The target was an N-acetyltransferase from Actinomycetes, possibly a single domain of a larger protein. Its binding site spanned a glycine-rich loop, the start of the following helix, and a strand and helices near the C-terminus.

Target sequence: MTSQGTEESGTSDVSVTNDEAGQQYTASLDGESVGTAAYERSGDSIVFTHTVVEPAAEGRGVGSALVRHALDEAREQQLTVVPKCQFVAAYIERHPEYQDLTN

Starting antibody Fv: VH: QVHLVQSGSELKKPGASVKVSCKASGYTFTDYVIKWVRQAPGQGLEWMGWIDFDENKPAYAQGFTGRFVFSLDTSVDTAFLEISSLKTEDTGIYYCATDQFRLSSSIPGFVDRSEVWGRGTLVTVSS VL: QSVLTQPPSASGTPGQSVNISCSGSSSIIESNNVYWYQQLPGTAPKLLIYRNSNRPSGVPDRFSGSKSDTSASLAISGLRSEDEADYYCATFDISTKIELFGGGTKLTVL

Structure prediction before any mutation:
């Protein structure tokens, strides 16, 4: 990372895309893949199974960016979210605006 | 299973500093949100704030925005509370705590929530 | 000062039921999730009730939570001597993401 140590935000640099063939959301920093949120579709449900962030990208908000993007898309597509992944479950607990997706 | 191991008791004089550690194990680093709670002798619980390992970002309760600093070292899954310019009124037990979620084997996708607490670190500030 | 008010003490006899109240404004109680904690003497707090009425695994069903516009209640039925402890309500403010504890209630089992 830069020697400045005071970079305003790592999360503003994180881009998230949905790799539908791989059934996962993928996060990139500076063109490099740094994390994934895997899922399984089942009818009108999306089941999040695990979230992985590369050690070098830890503390940069990669996991939060992945989950926020995925939950926003699930809402747009009117999907029910099944949070089998501990990260996603914990995120929803701390961001109650997404709790209606799990009904 | 998640475990939080806190550093041992501290005896300090007014004006000194202390750094309390809270090491998490049995948990991926990205799941950690560590809250800090103070309990003065014979008193109730006070929420001090929290720090999010994924975003590396502390948030403080209103009464704790000065001499109290939360930090973390993701390489060793450890959260820290540093108190500077210690006062006798800082005497108390300092707890760290985090959420624990478990999948239900009898209801697919159901998540059972609990909390894991450290045993607490007694900080005594006296002349 | 605390914006969540609990009675400083409560008591009951084995086998009876007791309710511990937690009062506040509707902007605090109605609008936010309420949590309950048990603290046995000399130990760390333990979560009893989360999000108003849910019990973590391992918490007996004789503990239950409920709330109204300005009040939350922890009910303990079938009271036992091991229930003698301090009990705290707490709120999690959804908009600010701040947790606030009540002053605590010491329960004595006679």
């Amino acid at each position: 990372m830069t020697s400045q140590g005071t970079e305003e935000s790592g999360t503003s640099d994180v881009s998230v895309t949905n790799d539908e063939a791989g059934q996962q959301y993928t996060a990139s920093l500076d063109g490099e893949s740094v994390g994934t949120a895997a899922y399984e579709r089942s009818g009108d449900s999306i089941v999040f199974t695990h979230t992985v962030v590369e050690p070098a990208a830890e503390g940069r908000g990669v996991g939060s960016a992945l989950v926020r993007h995925a939950l926003d898309e699930a809402r747009e597509q009117q999907l029910t979210v099944v949070p089998k992944c501990q990260f996603v479950a914990a995120y929803i607990e701390r961001h109650p605006e997404y709790q209606d997706l799990t009904n | 299973q998640v475990h939080l191991v806190q550093s041992g008791s501290e005896l300090k004089k007014p004006g000194a500093s202390v750094k309390v550690s809270c090491k998490a194990s049995g948990y991926t680093f990205t799941d950690y949100v560590i809250k800090w709670v103070r309990q003065a002798p014979g008193q109730g619980l006070e929420w001090m704030g929290w720090i999010d390992f994924d975003e590396n970002k502390p948030a403080y309760a209103q009464g704790f925005t000065g001499r109290f600093v939360f930090s973390l070292d993701t390489s060793v899954d450890t959260a820290f509370l540093e108190i500077s310019s210690l006062k006798t009124e800082d005497t108390g037990i300092y707890y760290c705590a985090t959420d624990q979620f478990r999948l239900s084997s009898s209801i697919p996708g159901f998540v059972d929530r609990s909390e894991v607490w450290g045993r607490g670190t007694l900080v005594t500030v006296s002349s | 000062q605390s914006v969540l008010t609990q009675p400083p003490s409560a008591s009951g006899t084995p086998g009876q039921s007791v309710n511990i109240s937690c009062s506040g404004s509707s902007s605090i109680i109605e609008s936010n999730n309420v949590y309950w904690y048990q603290q046995l003497p000399g130990t760390a707090p333990k979560l009893l009730i989360y999000r108003n009425s849910n019990r973590p695994s391992g918490v007996p069903d004789r503990f239950s939570g409920s709330k109204s516009d300005t009040s939350a209640s922890l009910a303990i039925s079938g009271l036992r001597s091991e229930d003698e402890a301090d009990y705290y309500c707490a709120t999690f403010d959804i908009s600010t993401k701040i947790e606030l504890f009540g002053g605590g209630t010491k329960l004595t089992v006679l």

Residues are numbered sequentially along each chain, and antibody residues are marked VH or VL. All structures and binding effects here are computed estimates that would need experimental confirmation.

In the starting model, VH Asp54 hydrogen-bonded to the target around Gly61 and Ser64, and VH Phe101 lay against the helix carrying Ala89 and Ala90. Target Glu93 met VH Arg113, VL Tyr35 and VL Arg51. Each variant was compared with the parent, the best design up to that point.

The first variant, VH T30D, F101V and G109A, was predicted to lose a great deal of affinity. It could not be placed reliably on the target. VH Thr30 and Gly109 had only grazed the surface, whereas Phe101 had covered target Gln86, Ala89, Ala90 and Glu93. Shrinking that ring to valine was a plausible cause.

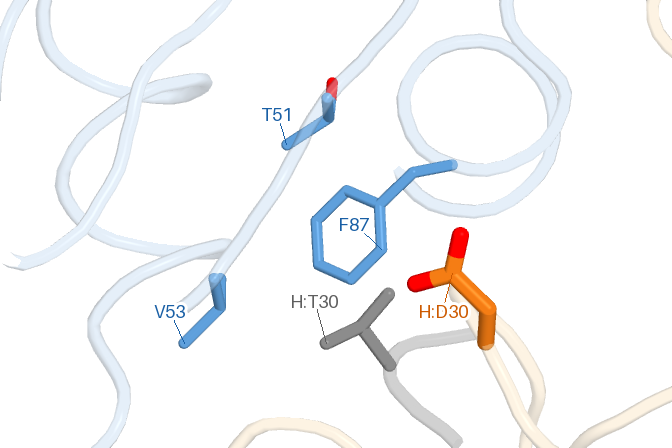
VH T30D overlaid on the parent's pose near target Thr51, Val53 and Phe87, with the old side chain gray, the new one orange and target residues blue. Here and below, any dashes link polar atoms that lie close in one sampled model; the text follows the consensus of the predictions, so the two can differ.

Honestly, the mutant with VH F29Q and G109D plus VL F92G looked like a big step backward in the predictions. No dependable pose emerged. It gave up the VH ring resting on target Glu58 and the VL ring near target Arg94, and put a charge beside target Val82 and Pro83. Any of these could have mattered.

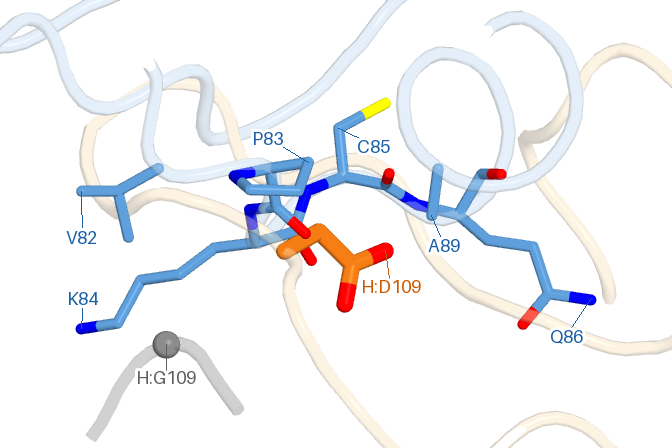
VH G109D overlaid on the parent's pose near target Val82, Pro83 and Lys84.

Predicted binding under VH D31N and D99K with VL E30G was impaired. VH Asp31 had rested on target Phe87, VH Asp99 had brushed Gln86 and Glu93, and VL Glu30 had no stable partner. With the new pose uncertain, the contacts did not explain the loss.

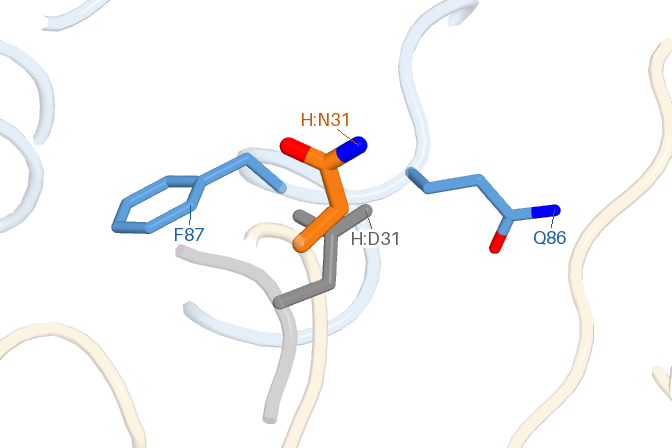
VH D31N beside target Gln86 and Phe87.

As a result of VH F101Y and VL R51L, computed affinity fell sharply. The model found no convincing pose. Leucine could not reproduce VL Arg51's salt bridge to target Glu93, and tyrosine added a hydroxyl to a ring lying on alanines, so both mutations were suspects.

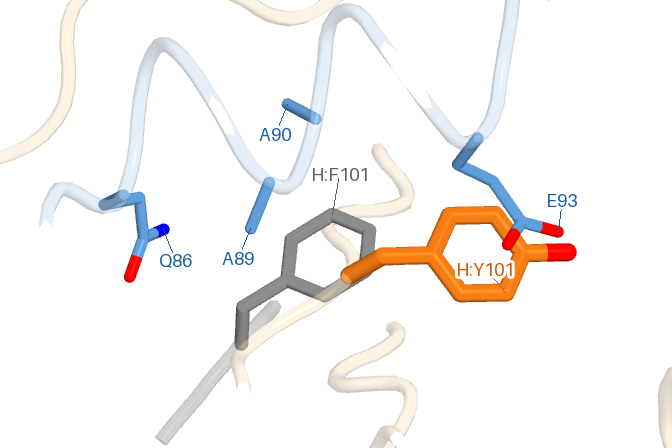
VH F101Y overlaid on the parent's pose near target Gln86, Ala89, Ala90 and Glu93.

So here was the deal with VL Y35N and R51I: the variant was expected to bind far worse. Its placement was unresolved. The old side chains had given target Glu93 a hydrogen bond and a salt bridge, and a short amide and a hydrocarbon probably served that carboxylate poorly.

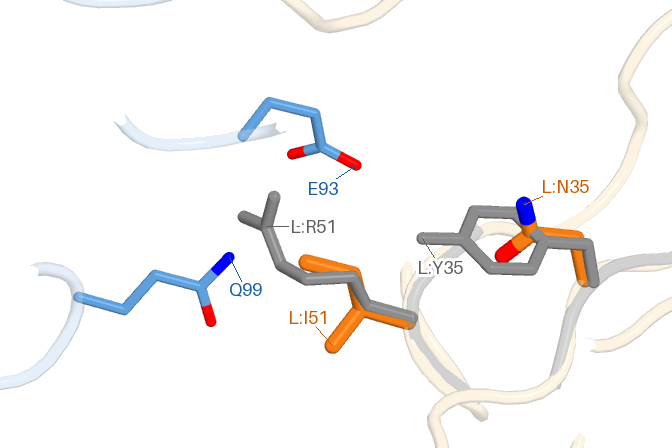
VL R51I and Y35N overlaid on the parent's pose near target Glu93 and Gln99.

The VH D31N, L103D and R113Y changes seemed to hurt predicted binding badly. Again there was no trustworthy pose. VH Leu103 had leaned on target Lys84, and VH Arg113 had formed a salt bridge with Glu93. Removing that positive charge without supplying another may have contributed.

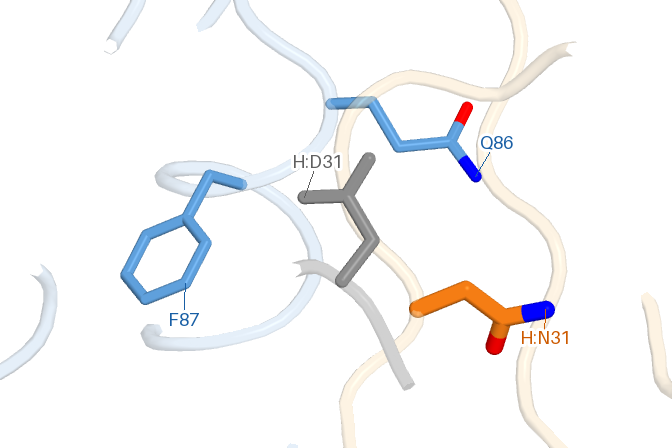
VH D31N overlaid on the parent's pose near target Gln86 and Phe87.

The variant pairing VH R113F with VL Y35R was predicted to gain affinity, and it became the parent. VH Phe113 still lay against target Glu93, while VL Arg35 replaced the tyrosine's hydrogen bond with a salt bridge. In effect, the charge partner moved from VH to VL. That suggested Glu93 could take its counter-charge from either chain, though neither mutation was tested alone.

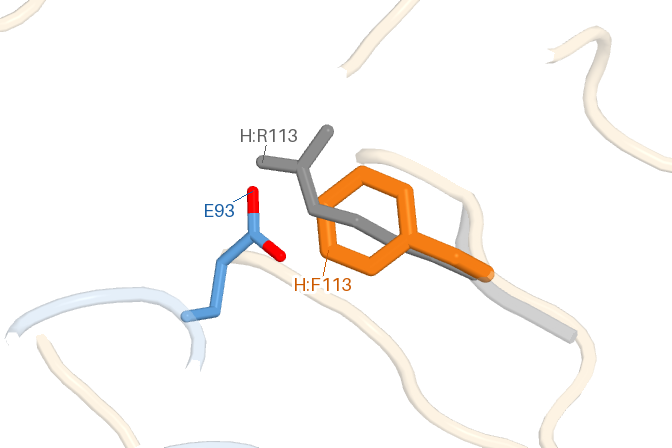
VH R113F beside target Glu93.

Frankly, VH D54I and G109P with VL R51Q looked like a major setback for modelled binding. The complex had no clear pose. VH Asp54 had hydrogen-bonded to the backbone of target Gly63 and Ser64, at a helix start where exposed NH groups suit a carboxylate. Isoleucine could not do that, glutamine dropped a salt bridge to Glu93, and proline may have constrained CDR-H3.

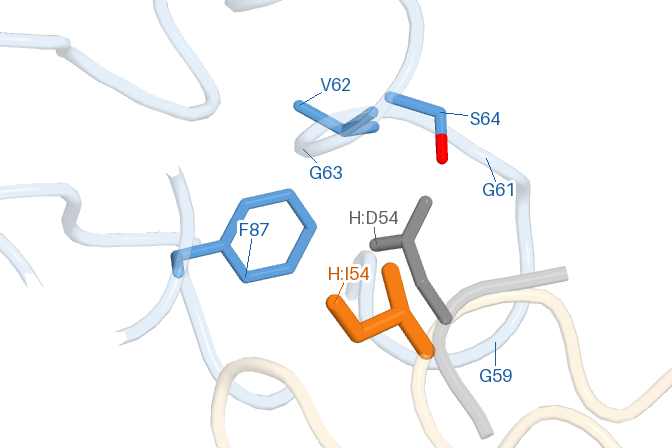
VH D54I overlaid on the parent's pose near target Gly61, Gly63, Ser64 and Phe87.

Under VH D31N with VL I94R and K97R, predicted binding improved, and all three were carried forward. VH Asn31 skimmed the target much as the aspartate had. VL Arg94 kept the isoleucine's contact with target Pro96 and also reached Glu97. VL Arg97 traded a hydrogen bond to target His95 for packing against it, a hydrogen bond to the backbone of target Arg94 and a salt bridge with Glu97. Long, positive side chains appeared to suit this acidic edge.

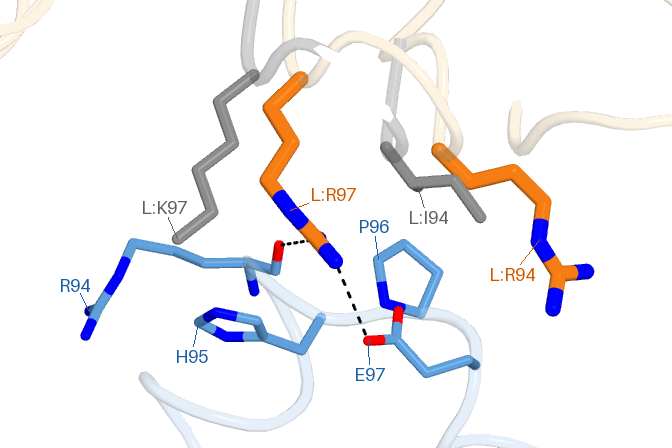
VL K97R and I94R beside target Arg94, His95, Pro96 and Glu97.

With VH N56G, F101Y and F113H, computed affinity dropped steeply. VH Gly56 kept little of the asparagine's contact with target Gly59. VH Tyr101 held on to Gln86, Ala89 and Ala90 but lost Glu93, which VH His113 still touched. VH Phe53 also left target Glu58. Thinner packing at both patches may have added up.

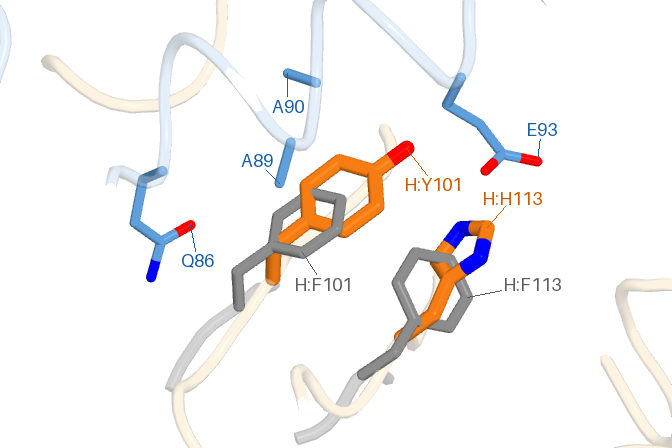
VH F101Y and F113H beside target Gln86, Ala89, Ala90 and Glu93.

The story with VH D54I, E55L and L103D was much weaker predicted binding. No pose was credible. Both acids in CDR-H2 had hydrogen-bonded to target Ser64, and their hydrocarbon replacements probably left the helix start without polar partners. The leucine resting on target Lys84 was removed too.

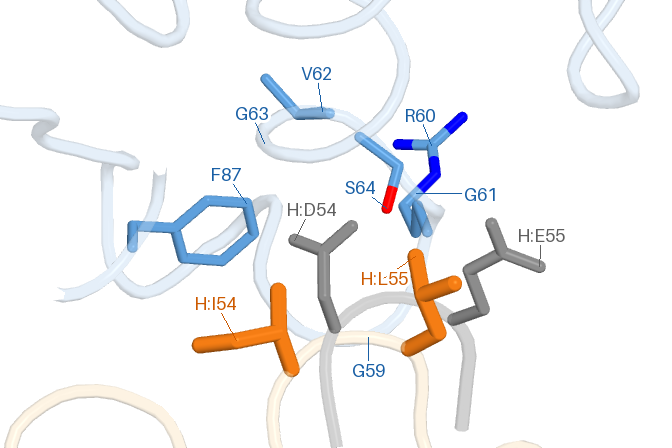
VH D54I and E55L overlaid on the parent's pose near target Gly61, Gly63 and Ser64.

The VH V33T and VL R94I changes seemed to hurt in the model. VH Thr33 kept the valine's packing on target Arg94 and added a hydrogen bond. However, the restored VL isoleucine touched Pro96 without reaching Glu97, and VH Asp54 lost a backbone hydrogen bond to Gly59. An extra hydrogen bond did not guarantee a better variant.

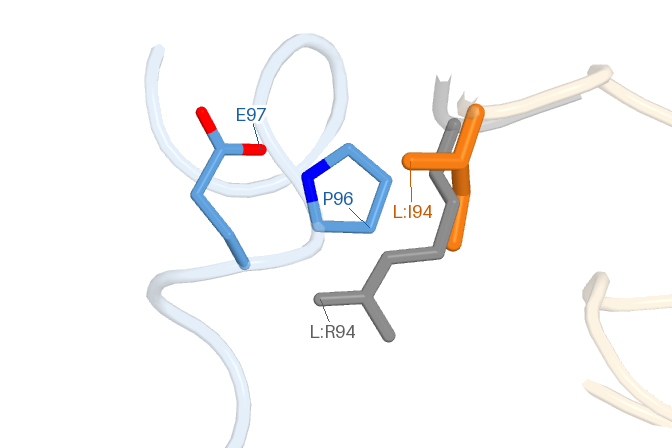
VL R94I beside target Pro96 and Glu97.

The VH N31W, Y32L and D54N variant was predicted to lose much of its affinity. VH Trp31 made firmer contact with target Phe87, but Leu32 lost the tyrosine's hydrogen bond to Gln86. VH Asn54 kept most of the aspartate's bonds, though not the one to the Ser64 backbone, perhaps because a neutral amide caps a helix less well. The pose shifted, and VH Phe53 came away from Glu58.

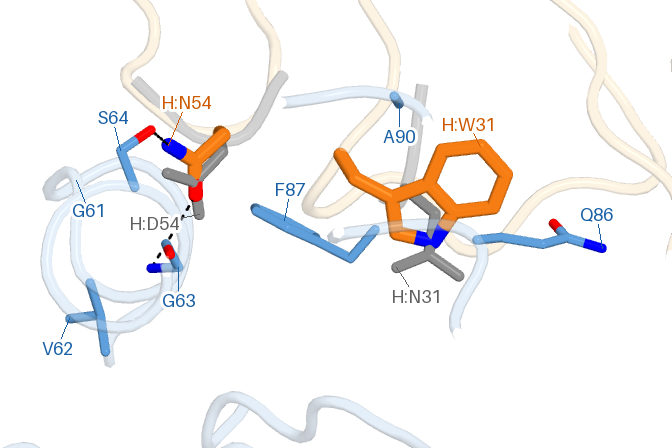
VH D54N and N31W beside target Gly63, Ser64, Gln86 and Phe87.

Honestly, VH Y32F and L103A with VL N33K looked like a step backward in predicted affinity. Without its hydroxyl, VH Phe32 no longer bonded to target Gln86, and the short VH Ala103 lost hold of Lys84. VL Lys33 only brushed target Gln99, where asparagine had made a hydrogen bond. The pose moved, and these losses plausibly shared the blame.

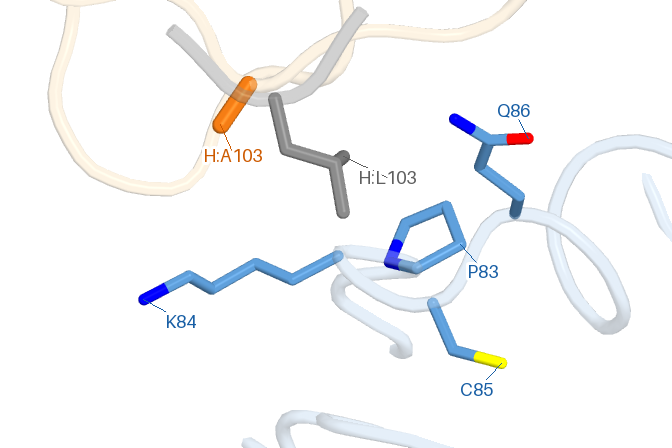
VH L103A near target Pro83, Lys84, Cys85 and Gln86.

Modelled binding under VH S105E and V111L with VL F92Q was improved, making this variant the parent. VH Val111 had hardly reached the target, but the longer leucine settled against Lys84, Cys85 and Gln86. VH position 105 had no lasting contact before or after, and VL Gln92 left target Pro96 to graze Glu93.

As the pose shifted, VH Phe110 gained contact with target Val82 and Lys84, and VL Arg97 with target Arg94. VH Leu103 let go of Lys84, and VL Arg94 of Glu97. Fuller hydrophobic coverage around Lys84 was a likely source of the gain.

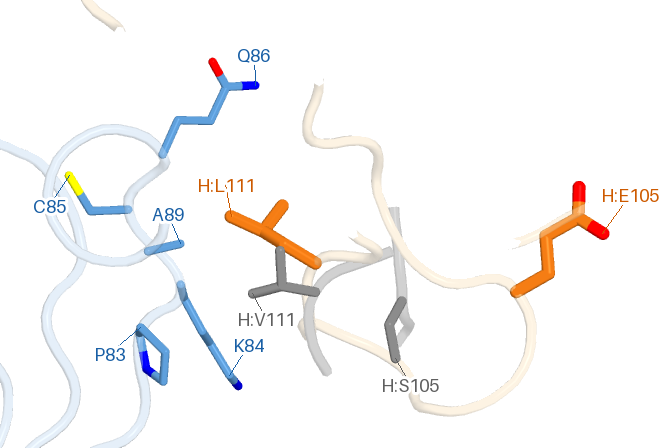
VH V111L and S105E with target Pro83, Lys84, Cys85 and Gln86.

After VH N56R, D99L and L103D, computed affinity held about level, so the parent stayed. VH Arg56 touched target Gly59 as asparagine had, and VH Leu99 found new contact with Ala90. VH position 103 was already disengaged, which may explain why aspartate was tolerated here. Gains elsewhere, including a VL Arg97 salt bridge to target Glu97, apparently balanced losses such as VH Glu55's hydrogen bond to Ser64.

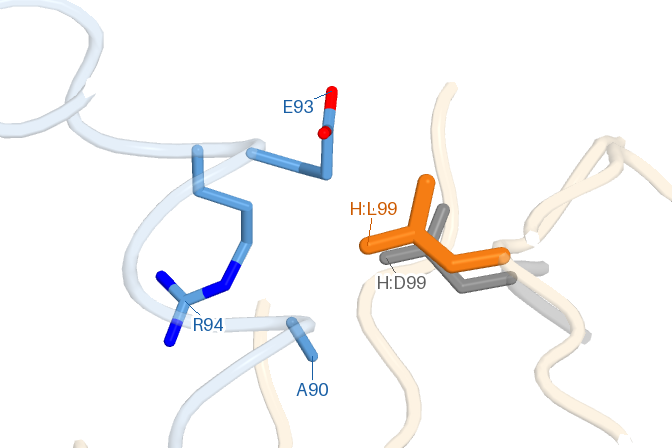
VH D99L beside target Ala90, Glu93 and Arg94.

The best design overall carried VH D31N, S105E, V111L and R113F with VL Y35R, F92Q, I94R and K97R. It was predicted to bind far better than the start, with moderate confidence in the modelled interface.

Final design: VH: QVHLVQSGSELKKPGASVKVSCKASGYTFTNYVIKWVRQAPGQGLEWMGWIDFDENKPAYAQGFTGRFVFSLDTSVDTAFLEISSLKTEDTGIYYCATDQFRLSESIPGFLDFSEVWGRGTLVTVSS VL: QSVLTQPPSASGTPGQSVNISCSGSSSIIESNNVRWYQQLPGTAPKLLIYRNSNRPSGVPDRFSGSKSDTSASLAISGLRSEDEADYYCATQDRSTRIELFGGGTKLTVL

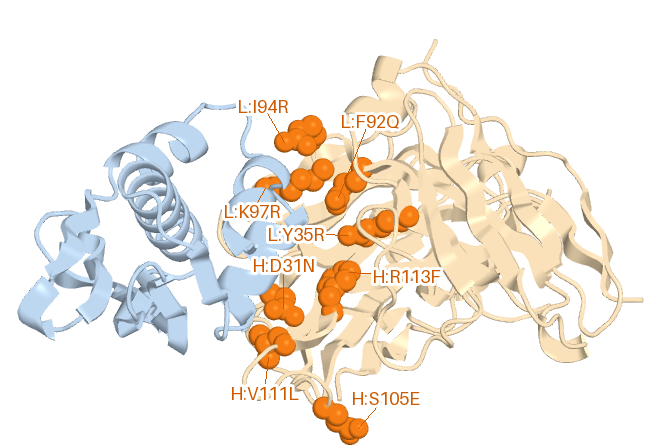
The whole final complex, with the target pale blue, the binder pale orange and side chains that differ from the start as orange spheres.

Because mutations always came in groups, the lessons for single positions remain inferences. The predictions favored acids at VH 54 and 55 for the helix start at target Gly63 and Ser64. They favored phenylalanine at VH 101 over Ala89 and Ala90, and bulky hydrophobic side chains at VH 110 and 111 around Lys84. Target Glu93 was best served by arginines at VL 35 and 51, with VH Phe113 alongside. Arginines at VL 94 and 97 suited the stretch from target Arg94 to Glu97.

The predictions argued against replacing VH Asp54, Phe101 or VL Arg51, even with close relatives or other polar residues, and against leaving Glu93 short of positive partners. Variants that gave up the hydrogen bond from VH Tyr32 to Gln86 or from VL Asn33 to Gln99 also fared worse.